Substitutions in a nanobody against a BrnT family toxin

The nanobody covers a surface of β-strands and adjoining loops on a BrnT family toxin from Hyphomicrobiales, where hydrophobic side chains lie among charged ones. Every structure and outcome here comes from computation, and no affinity has been measured.

Target sequence: MRSPRFTWDPAKNRLNLAKHGIAFEDVVSMFDGPRAERQDDRFDYGEIRNVAIGLANGHETTVIYTVNDDGQIRIISAWRSIEG

Starting nanobody: EVQLVESGGGLVQAGGSLRLSCAASGFISSNNLKYWYRQAPGKEREWVAAINYNGGAEYADSVKGRFTISRDNSKNTVYLQMNSLKPEDTAVYYCNVVTIDPGLIVAKYWGQGTQVTVSS

The two are predicted to dock like this:
């Protein structure tokens, strides 16, 4: 059965790990805790994109994500706050 | 400019209680996440508790069941109720606020801290 709560493009996950040092697997715990969130309305992306900031494994993390029609959270990018 | 001021720290016997406050001056957007952190001498700063603008809260394992984070939106203030205090809770406690402002600008604010000392 394939109905996970989270999904992502494996190629983007590899690029995110190489660029930011974060694999998307390590970000999912952030969604179980309190977050600051805002919809990204700066552009028409062809989908609704959100920015969230919260704690992943005790470290402040910023994530860009969307929610698919099935209610799955699709992670697009993530990075750690450098000074914080 | 936003300024955060912590208060309520002090010296307390083990088993006692303290209530910390963090009052913000200036405007903070409603899309915010508020934290308490602490730092003991010679140690790295560690996260203690977080609360979002809707009141959702999370705690570090070391303080679960003893500490409660809360907020009063009308006073722009976040609180940390600390019960059953232990000597290992001795630290400077810092308030931290993170916002996502229009244009997706991330802003972070820190207070100067308040000392909590728990004697055995």
């Amino acid at each position: 059965m394939r109905s996970p709560r989270f999904t992502w493009d494996p190629a983007k996950n590899r690029l995110n790990l190489a660029k930011h040092g974060i694999a998307f697997e390590d970000v999912v715990s952030m969604f179980d805790g309190p977050r600051a969130e805002r919809q990204d309305d700066r552009f028409d992306y062809g989908e609704i994109r959100n920015v969230a900031i919260g704690l992943a494994n005790g470290h402040e993390t910023t994530v860009i994500y969307t929610v698919n029609d099935d209610g799955q959270i699709r992670i697009i990018s993530a990075w750690r706050s450098i000074e914080g | 400019e936003v300024q955060l001021v912590e208060s309520g720290g002090g010296l307390v016997q083990a088993g006692g209680s303290l209530r910390l406050s963090c009052a913000a001056s200036g405007f903070i957007s409603s899309n915010n996440l508020k934290y308490w952190y602490r730092q003991a001498p010679g140690k790295e700063r560690e996260w203690v508790a977080a609360i979002n603008y809707n009141g959702g809260a999370e705690y570090a394992d070391s303080v679960k069941g003893r500490f409660t984070i809360s907020r009063d939106n009308s006073k722009n203030t976040v609180y940390l109720q600390m019960n059953s205090l232990k000597p290992e809770d001795t630290a400077v406690y810092y308030c931290n606020v993170v916002t996502i402002d229009p244009g997706l600008i991330v802003a972070k604010y820190w207070g100067q801290g308040t000392q909590v000392t728990v004697s055995s």

Residues are numbered sequentially along each chain, not by an antibody scheme. Each trial modifies the running best, initially the starting nanobody, and is compared with it.

The first trial is L104->Y in CDR3, where the leucine rests against target R38, D40, R42 and V51. Applied to the running best, it is predicted to disfavor binding. The tyrosine variant has no reliable pose, so its contacts are unknown. A rigid ring may fit this site less easily than an aliphatic chain.

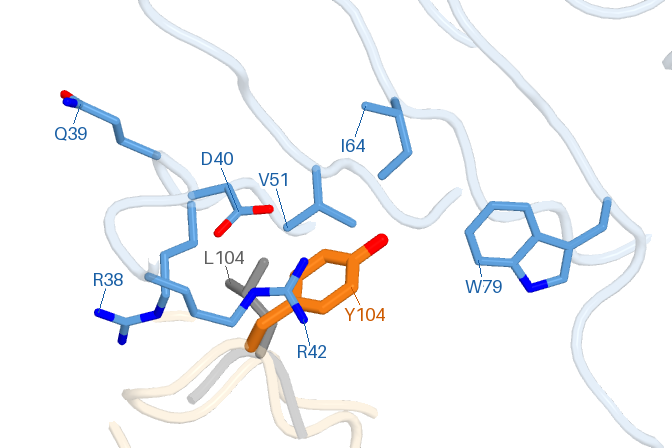
L104->Y near target R38, D40, R42 and V51, with the old side chain gray, the new one orange and target residues blue. Throughout, dashed lines are the polar contacts of just the one model drawn; the text counts only contacts that most of the models share.

Next is I100->Q in CDR3. The isoleucine touches target A36, E37, R38, V51 and I53, and its backbone hydrogen-bonds to R38. With glutamine installed, the nanobody is expected to be a far inferior binder. It cannot be placed with confidence, probably because a polar amide is a poor partner for the hydrophobic patch formed by target V51 and I53.

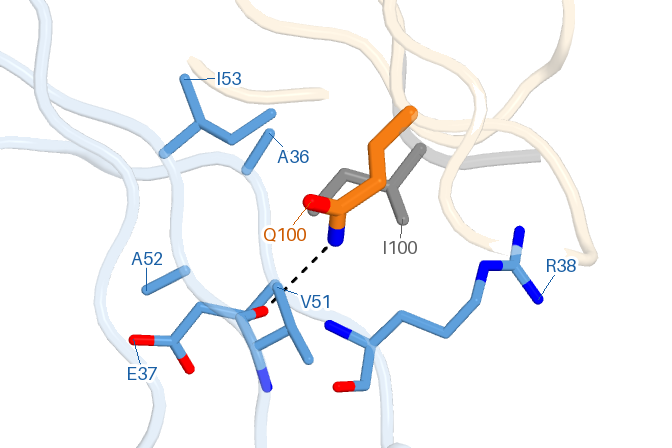
I100->Q with target A36, E37, R38, V51 and I53.

Y53->I replaces a CDR2 tyrosine that only grazes target R35. Predicted affinity holds about steady. The isoleucine makes no lasting contact, suggesting that the ring contributes little, and the tyrosine stays.

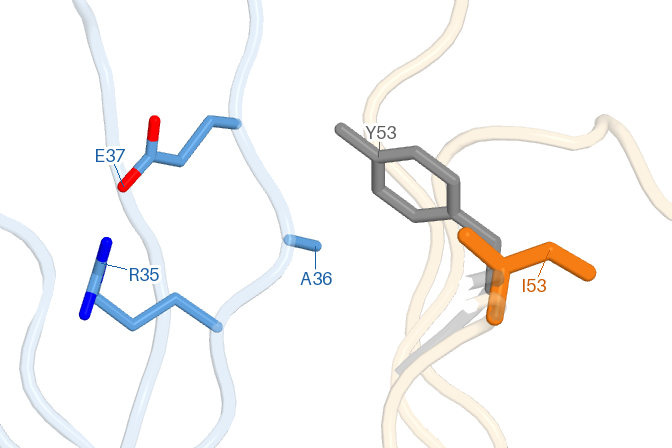
Y53->I beside target R35, A36 and E37.

L33->Y alters a CDR1 leucine lying against target P34 and R35. The change seems to hurt modelled binding badly. No dependable pose emerges, and a plausible reason is that the larger ring lacks room against this target loop.

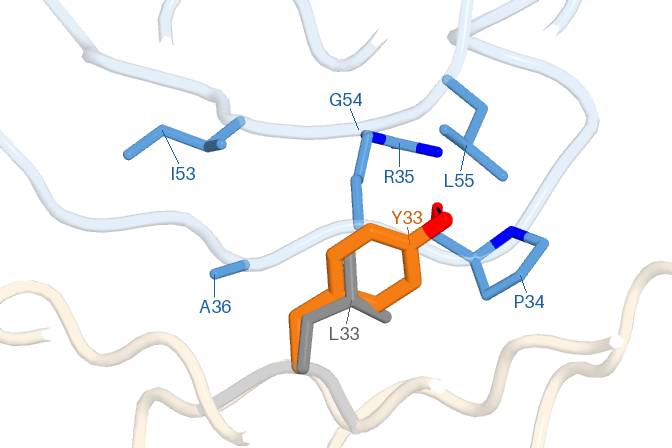
L33->Y with target P34, R35, I53 and L55.

K108->R exchanges the CDR3 lysine that forms a salt bridge with target E60. Following this substitution, predicted binding is enhanced. Arginine keeps the bridge, so the contacts alone do not explain the gain, though its guanidinium group may pair better with the carboxylate. R108 joins the running best.

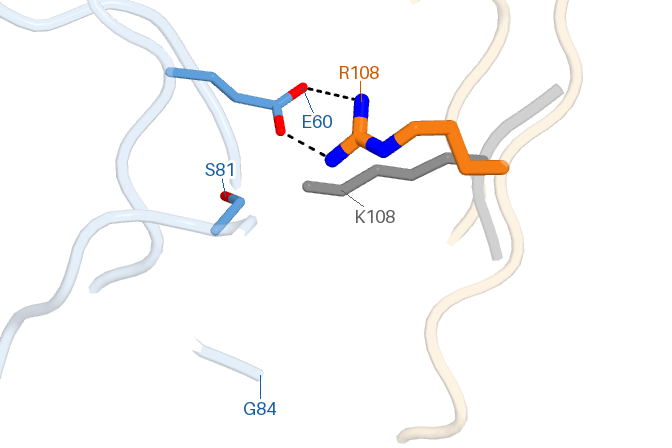
K108->R with target E60, S81 and G84.

G103->D adds a side chain in CDR3, where the glycine just brushes target R42. The calculation finds that it disfavors binding. The aspartate remains at the fringe of that arginine and forms no salt bridge. The contacts leave the loss unexplained, but the loop may need glycine's flexibility.

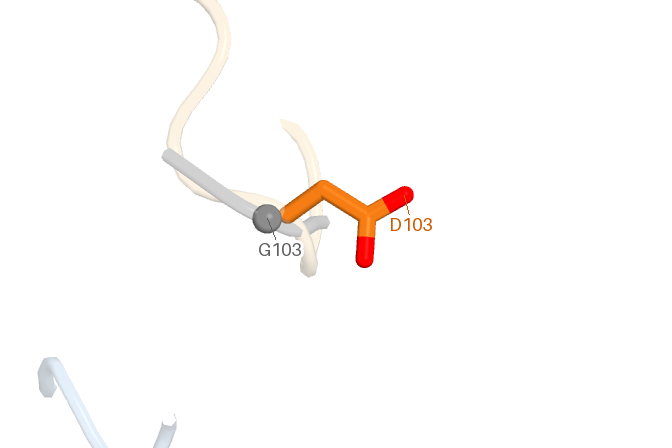
G103->D, with no target residue near enough to be drawn.

The next trial combines N52->Y and E58->M in CDR2 with P102->E in CDR3. Binder N52 and E58 both lean on target P34, and binder P102 on target R38. With all three installed, the prediction is a much poorer binder. There is no trustworthy pose. Crowding around target P34 or loss of the proline's rigidity could be responsible, but the effects cannot be separated.

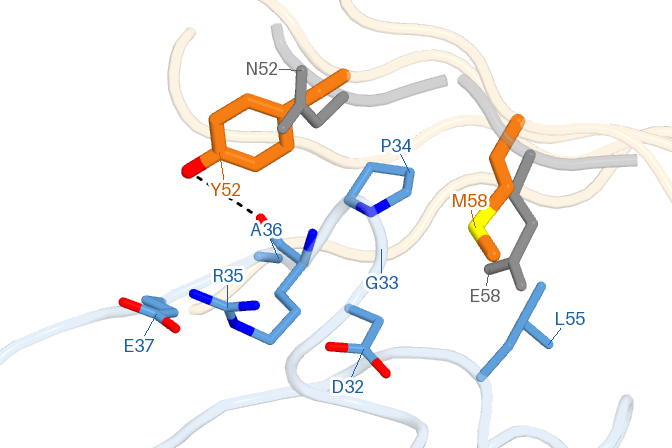
N52->Y and E58->M around target G33, P34 and R35.

Y35->R, N52->S and G103->D also come together. Binder Y35, in CDR1, touches target L55 and E60 and hydrogen-bonds to the latter, while binder N52 meets target P34 and binder G103 skims target R42. Computed affinity falls. The new arginine forms a salt bridge with target E60 but gives up the packing on L55, and the serine and aspartate keep their predecessors' contacts. Elsewhere, binder N31 gains a backbone-to-backbone hydrogen bond with target E37, binder L33 reaches target A36, and binder A50 meets target P34. Since G103->D is unfavorable alone, the loss need not come from the other two.

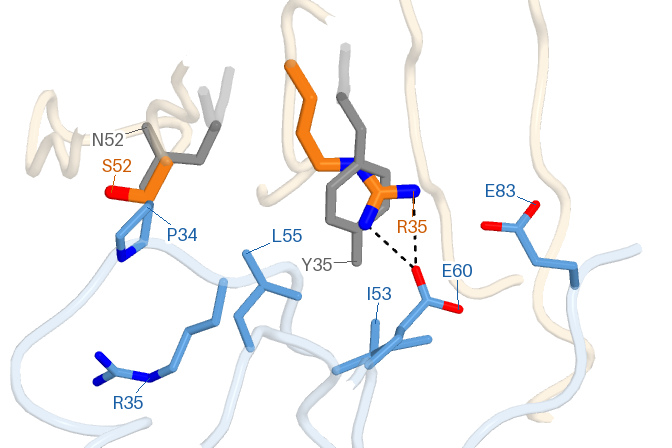
Y35->R and N52->S with target P34, L55 and E60.

N31->S shortens a CDR1 asparagine that sits loosely by target A36, E37 and R38. The change seems to help in the model. Serine hydrogen-bonds to the backbone of target E37, and its short reach probably suits a close approach to this strand. S31 is carried forward.

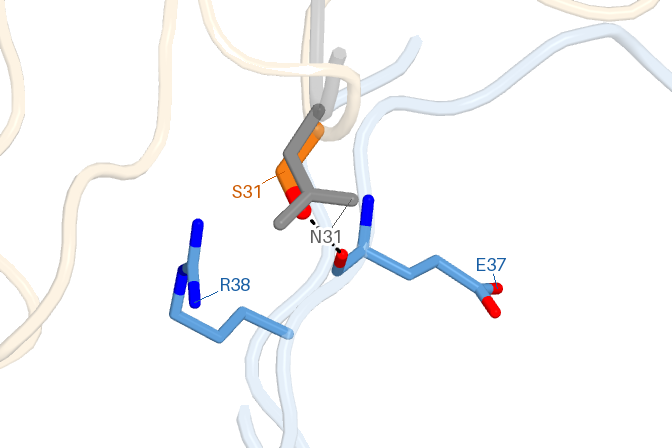
N31->S beside target E37 and R38.

S30->R, G56->I and L104->M span all three CDRs. Binder S30 has no stable contact, binder G56 grazes target P34, and binder L104 lies against target R38, D40, R42 and V51. Following these substitutions, binding is predicted to be stronger. The arginine also lacks a stable partner, but the isoleucine covers target G33 and P34, and the methionine adds target Q39 to the leucine's contacts. Binder N52 gains a hydrogen bond to the backbone of target R35. Broader packing is a likely reason, although no single substitution can take the credit. All three enter the running best.

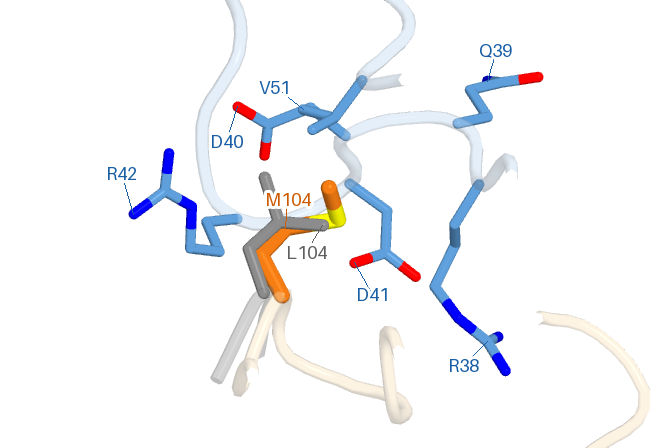
L104->M with target R38, Q39, D40, R42 and V51.

Next come S31->Y, T99->E and D101->S. Binder S31 bonds to the target's E37 backbone and touches its R38. In CDR3, T99 has no lasting contact and D101 brushes target R38. Applied together, they are predicted to be roughly binding-neutral. Tyrosine keeps the contact with R38 but loses the hydrogen bond, the other two positions remain peripheral, and binder I100 loses touch with target E37. The contacts do not show what offsets these losses, and none of the three is kept.

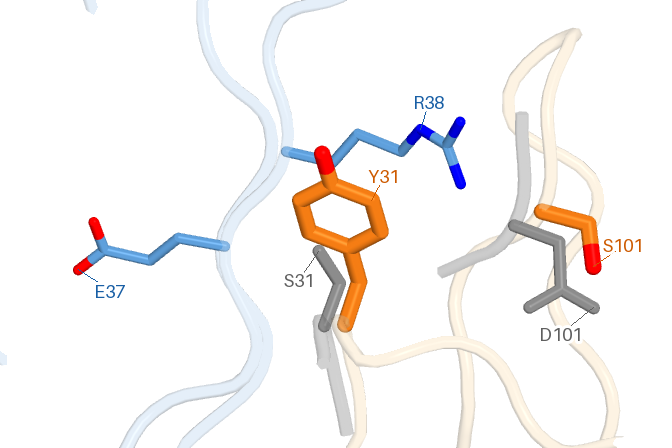
S31->Y and D101->S near target E37 and R38.

V106->I enlarges a CDR3 valine resting on target I53. With it installed, the nanobody is expected to be an equivalent binder. Isoleucine meets the same residue, so the extra carbon apparently adds little, and the valine stays.

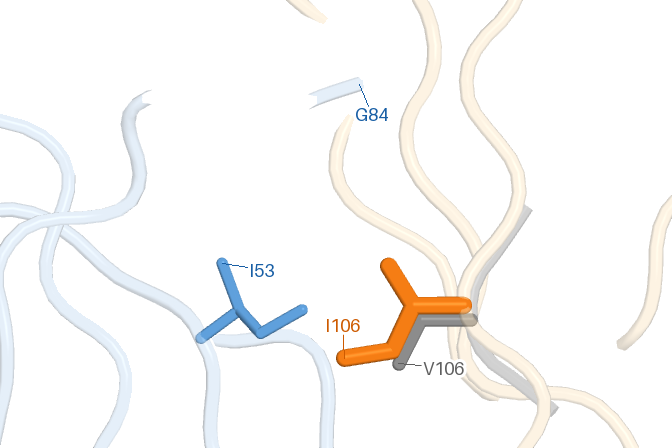
V106->I with target I53 and G84.

A50->L modifies a CDR2 alanine that lightly touches target P34 and L55. Modelled affinity is about unchanged. Leucine packs against both, binder L33 gains contact with target I53, and framework W47 hydrogen-bonds to the backbone of target G58. However, binder Y35 loses its packing on target L55, as does binder I56 on target G33. Gains and losses seem to cancel, and the alanine is retained.

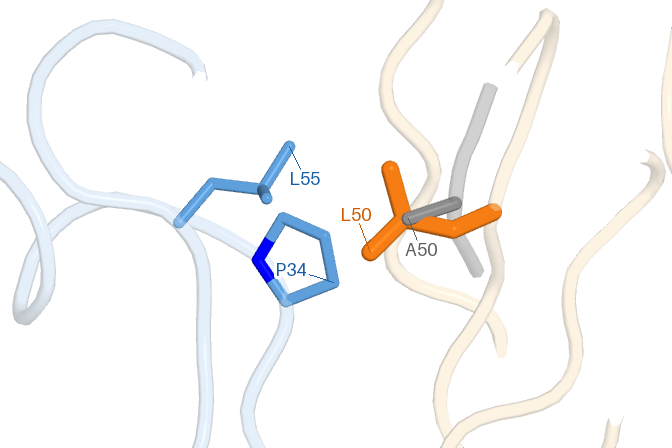
A50->L with target P34 and L55.

M104->E replaces the methionine that spans target R38, Q39, D40, R42 and V51. The change seems to hurt predicted binding. Glutamate still touches D40, R42 and V51, and binder D101 gains a backbone hydrogen bond to target R38, but the new carboxylate lies close to target D40 and D41. Repulsion and reduced packing probably outweigh any attraction to the nearby arginines.

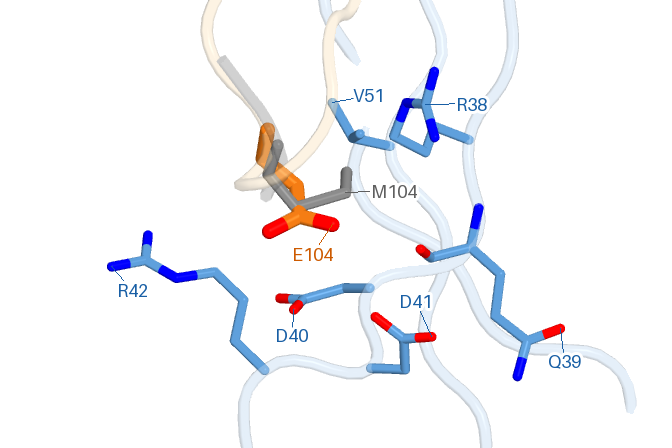
M104->E among target R38, D40, D41, R42 and V51.

S29->R lengthens a CDR1 serine at the edge of target R38. Following it, computed binding is reduced. The two arginines come close, and their repulsion may unsettle the interface. Binder I100 loses its backbone hydrogen bond to target R38 and its contact with target A36, and binder N52 loses its bond to the target's R35 backbone.

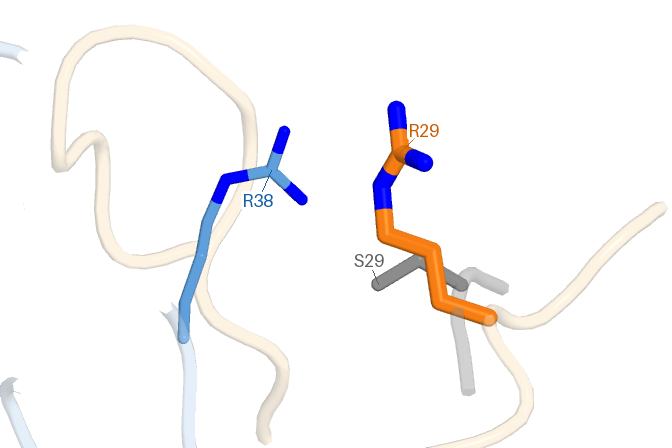
S29->R beside target R38.

I51->L swaps a CDR2 isoleucine that scarcely reaches target P34. It is predicted to be essentially binding-neutral. Leucine is just as marginal, which fits a position with little part in the interface, and the isoleucine stays.

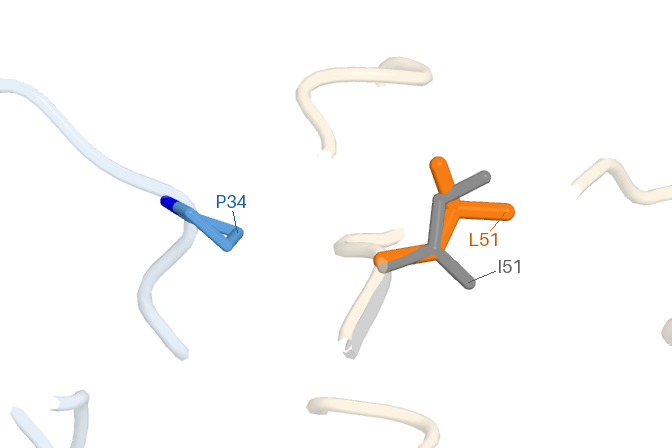
I51->L near target P34.

Another trial joins S31->Y, D101->S and V106->I. Binder S31 bonds to the target's E37 backbone and touches its R38, binder D101 skims that arginine, and binder V106 rests on target I53. With these installed, the nanobody is expected to be an inferior binder. The serine's hydrogen bond disappears while the other contacts persist. That loss may matter, but it also occurs in the neutral combination containing T99->E, and V106->I is neutral alone, so the contacts do not fully explain the result.

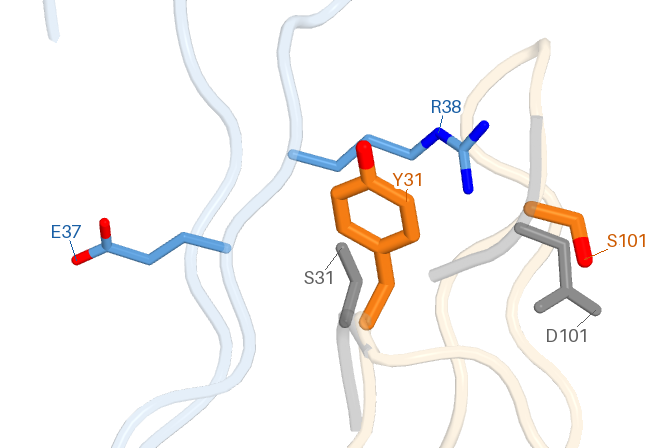
S31->Y and D101->S with target E37 and R38.

The best design overall carries S30->R, N31->S, G56->I, L104->M and K108->R. It is predicted to bind far better than the starting nanobody, with moderate confidence in the modelled interface.

Final sequence: EVQLVESGGGLVQAGGSLRLSCAASGFISRSNLKYWYRQAPGKEREWVAAINYNGIAEYADSVKGRFTISRDNSKNTVYLQMNSLKPEDTAVYYCNVVTIDPGMIVARYWGQGTQVTVSS

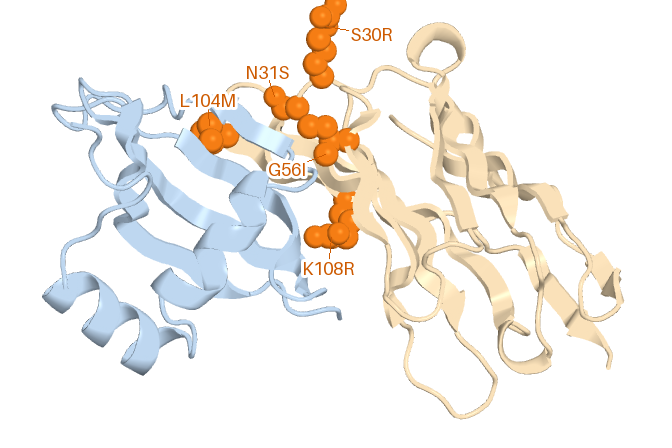
The final complex, with the target pale blue, the binder pale orange and side chains that differ from the start as orange spheres.

The predictions favor aliphatic cover for target V51 and I53, supplied by binder V98, I100, M104 and V106. Position 100 prefers isoleucine to polar glutamine, position 104 suits a flexible, uncharged chain, and position 106 accepts valine or isoleucine. Around target P34, the favored design has binder L33, N52, I56 and E58, while binder Y35 and W47 cover target L55.

The favored polar contacts are hydrogen bonds from binder S31 to the target's E37 backbone, from binder N52 to its R35 backbone, and from the binder's I100 backbone to its R38. Target E60 takes a hydrogen bond from binder Y35 and a salt bridge from position 108, preferably with arginine. The predictions argue against tyrosine at binder positions 33 and 104, aspartate in place of binder G103, a positive charge at position 29 beside target R38, and a negative charge at position 104 beside target D40 and D41.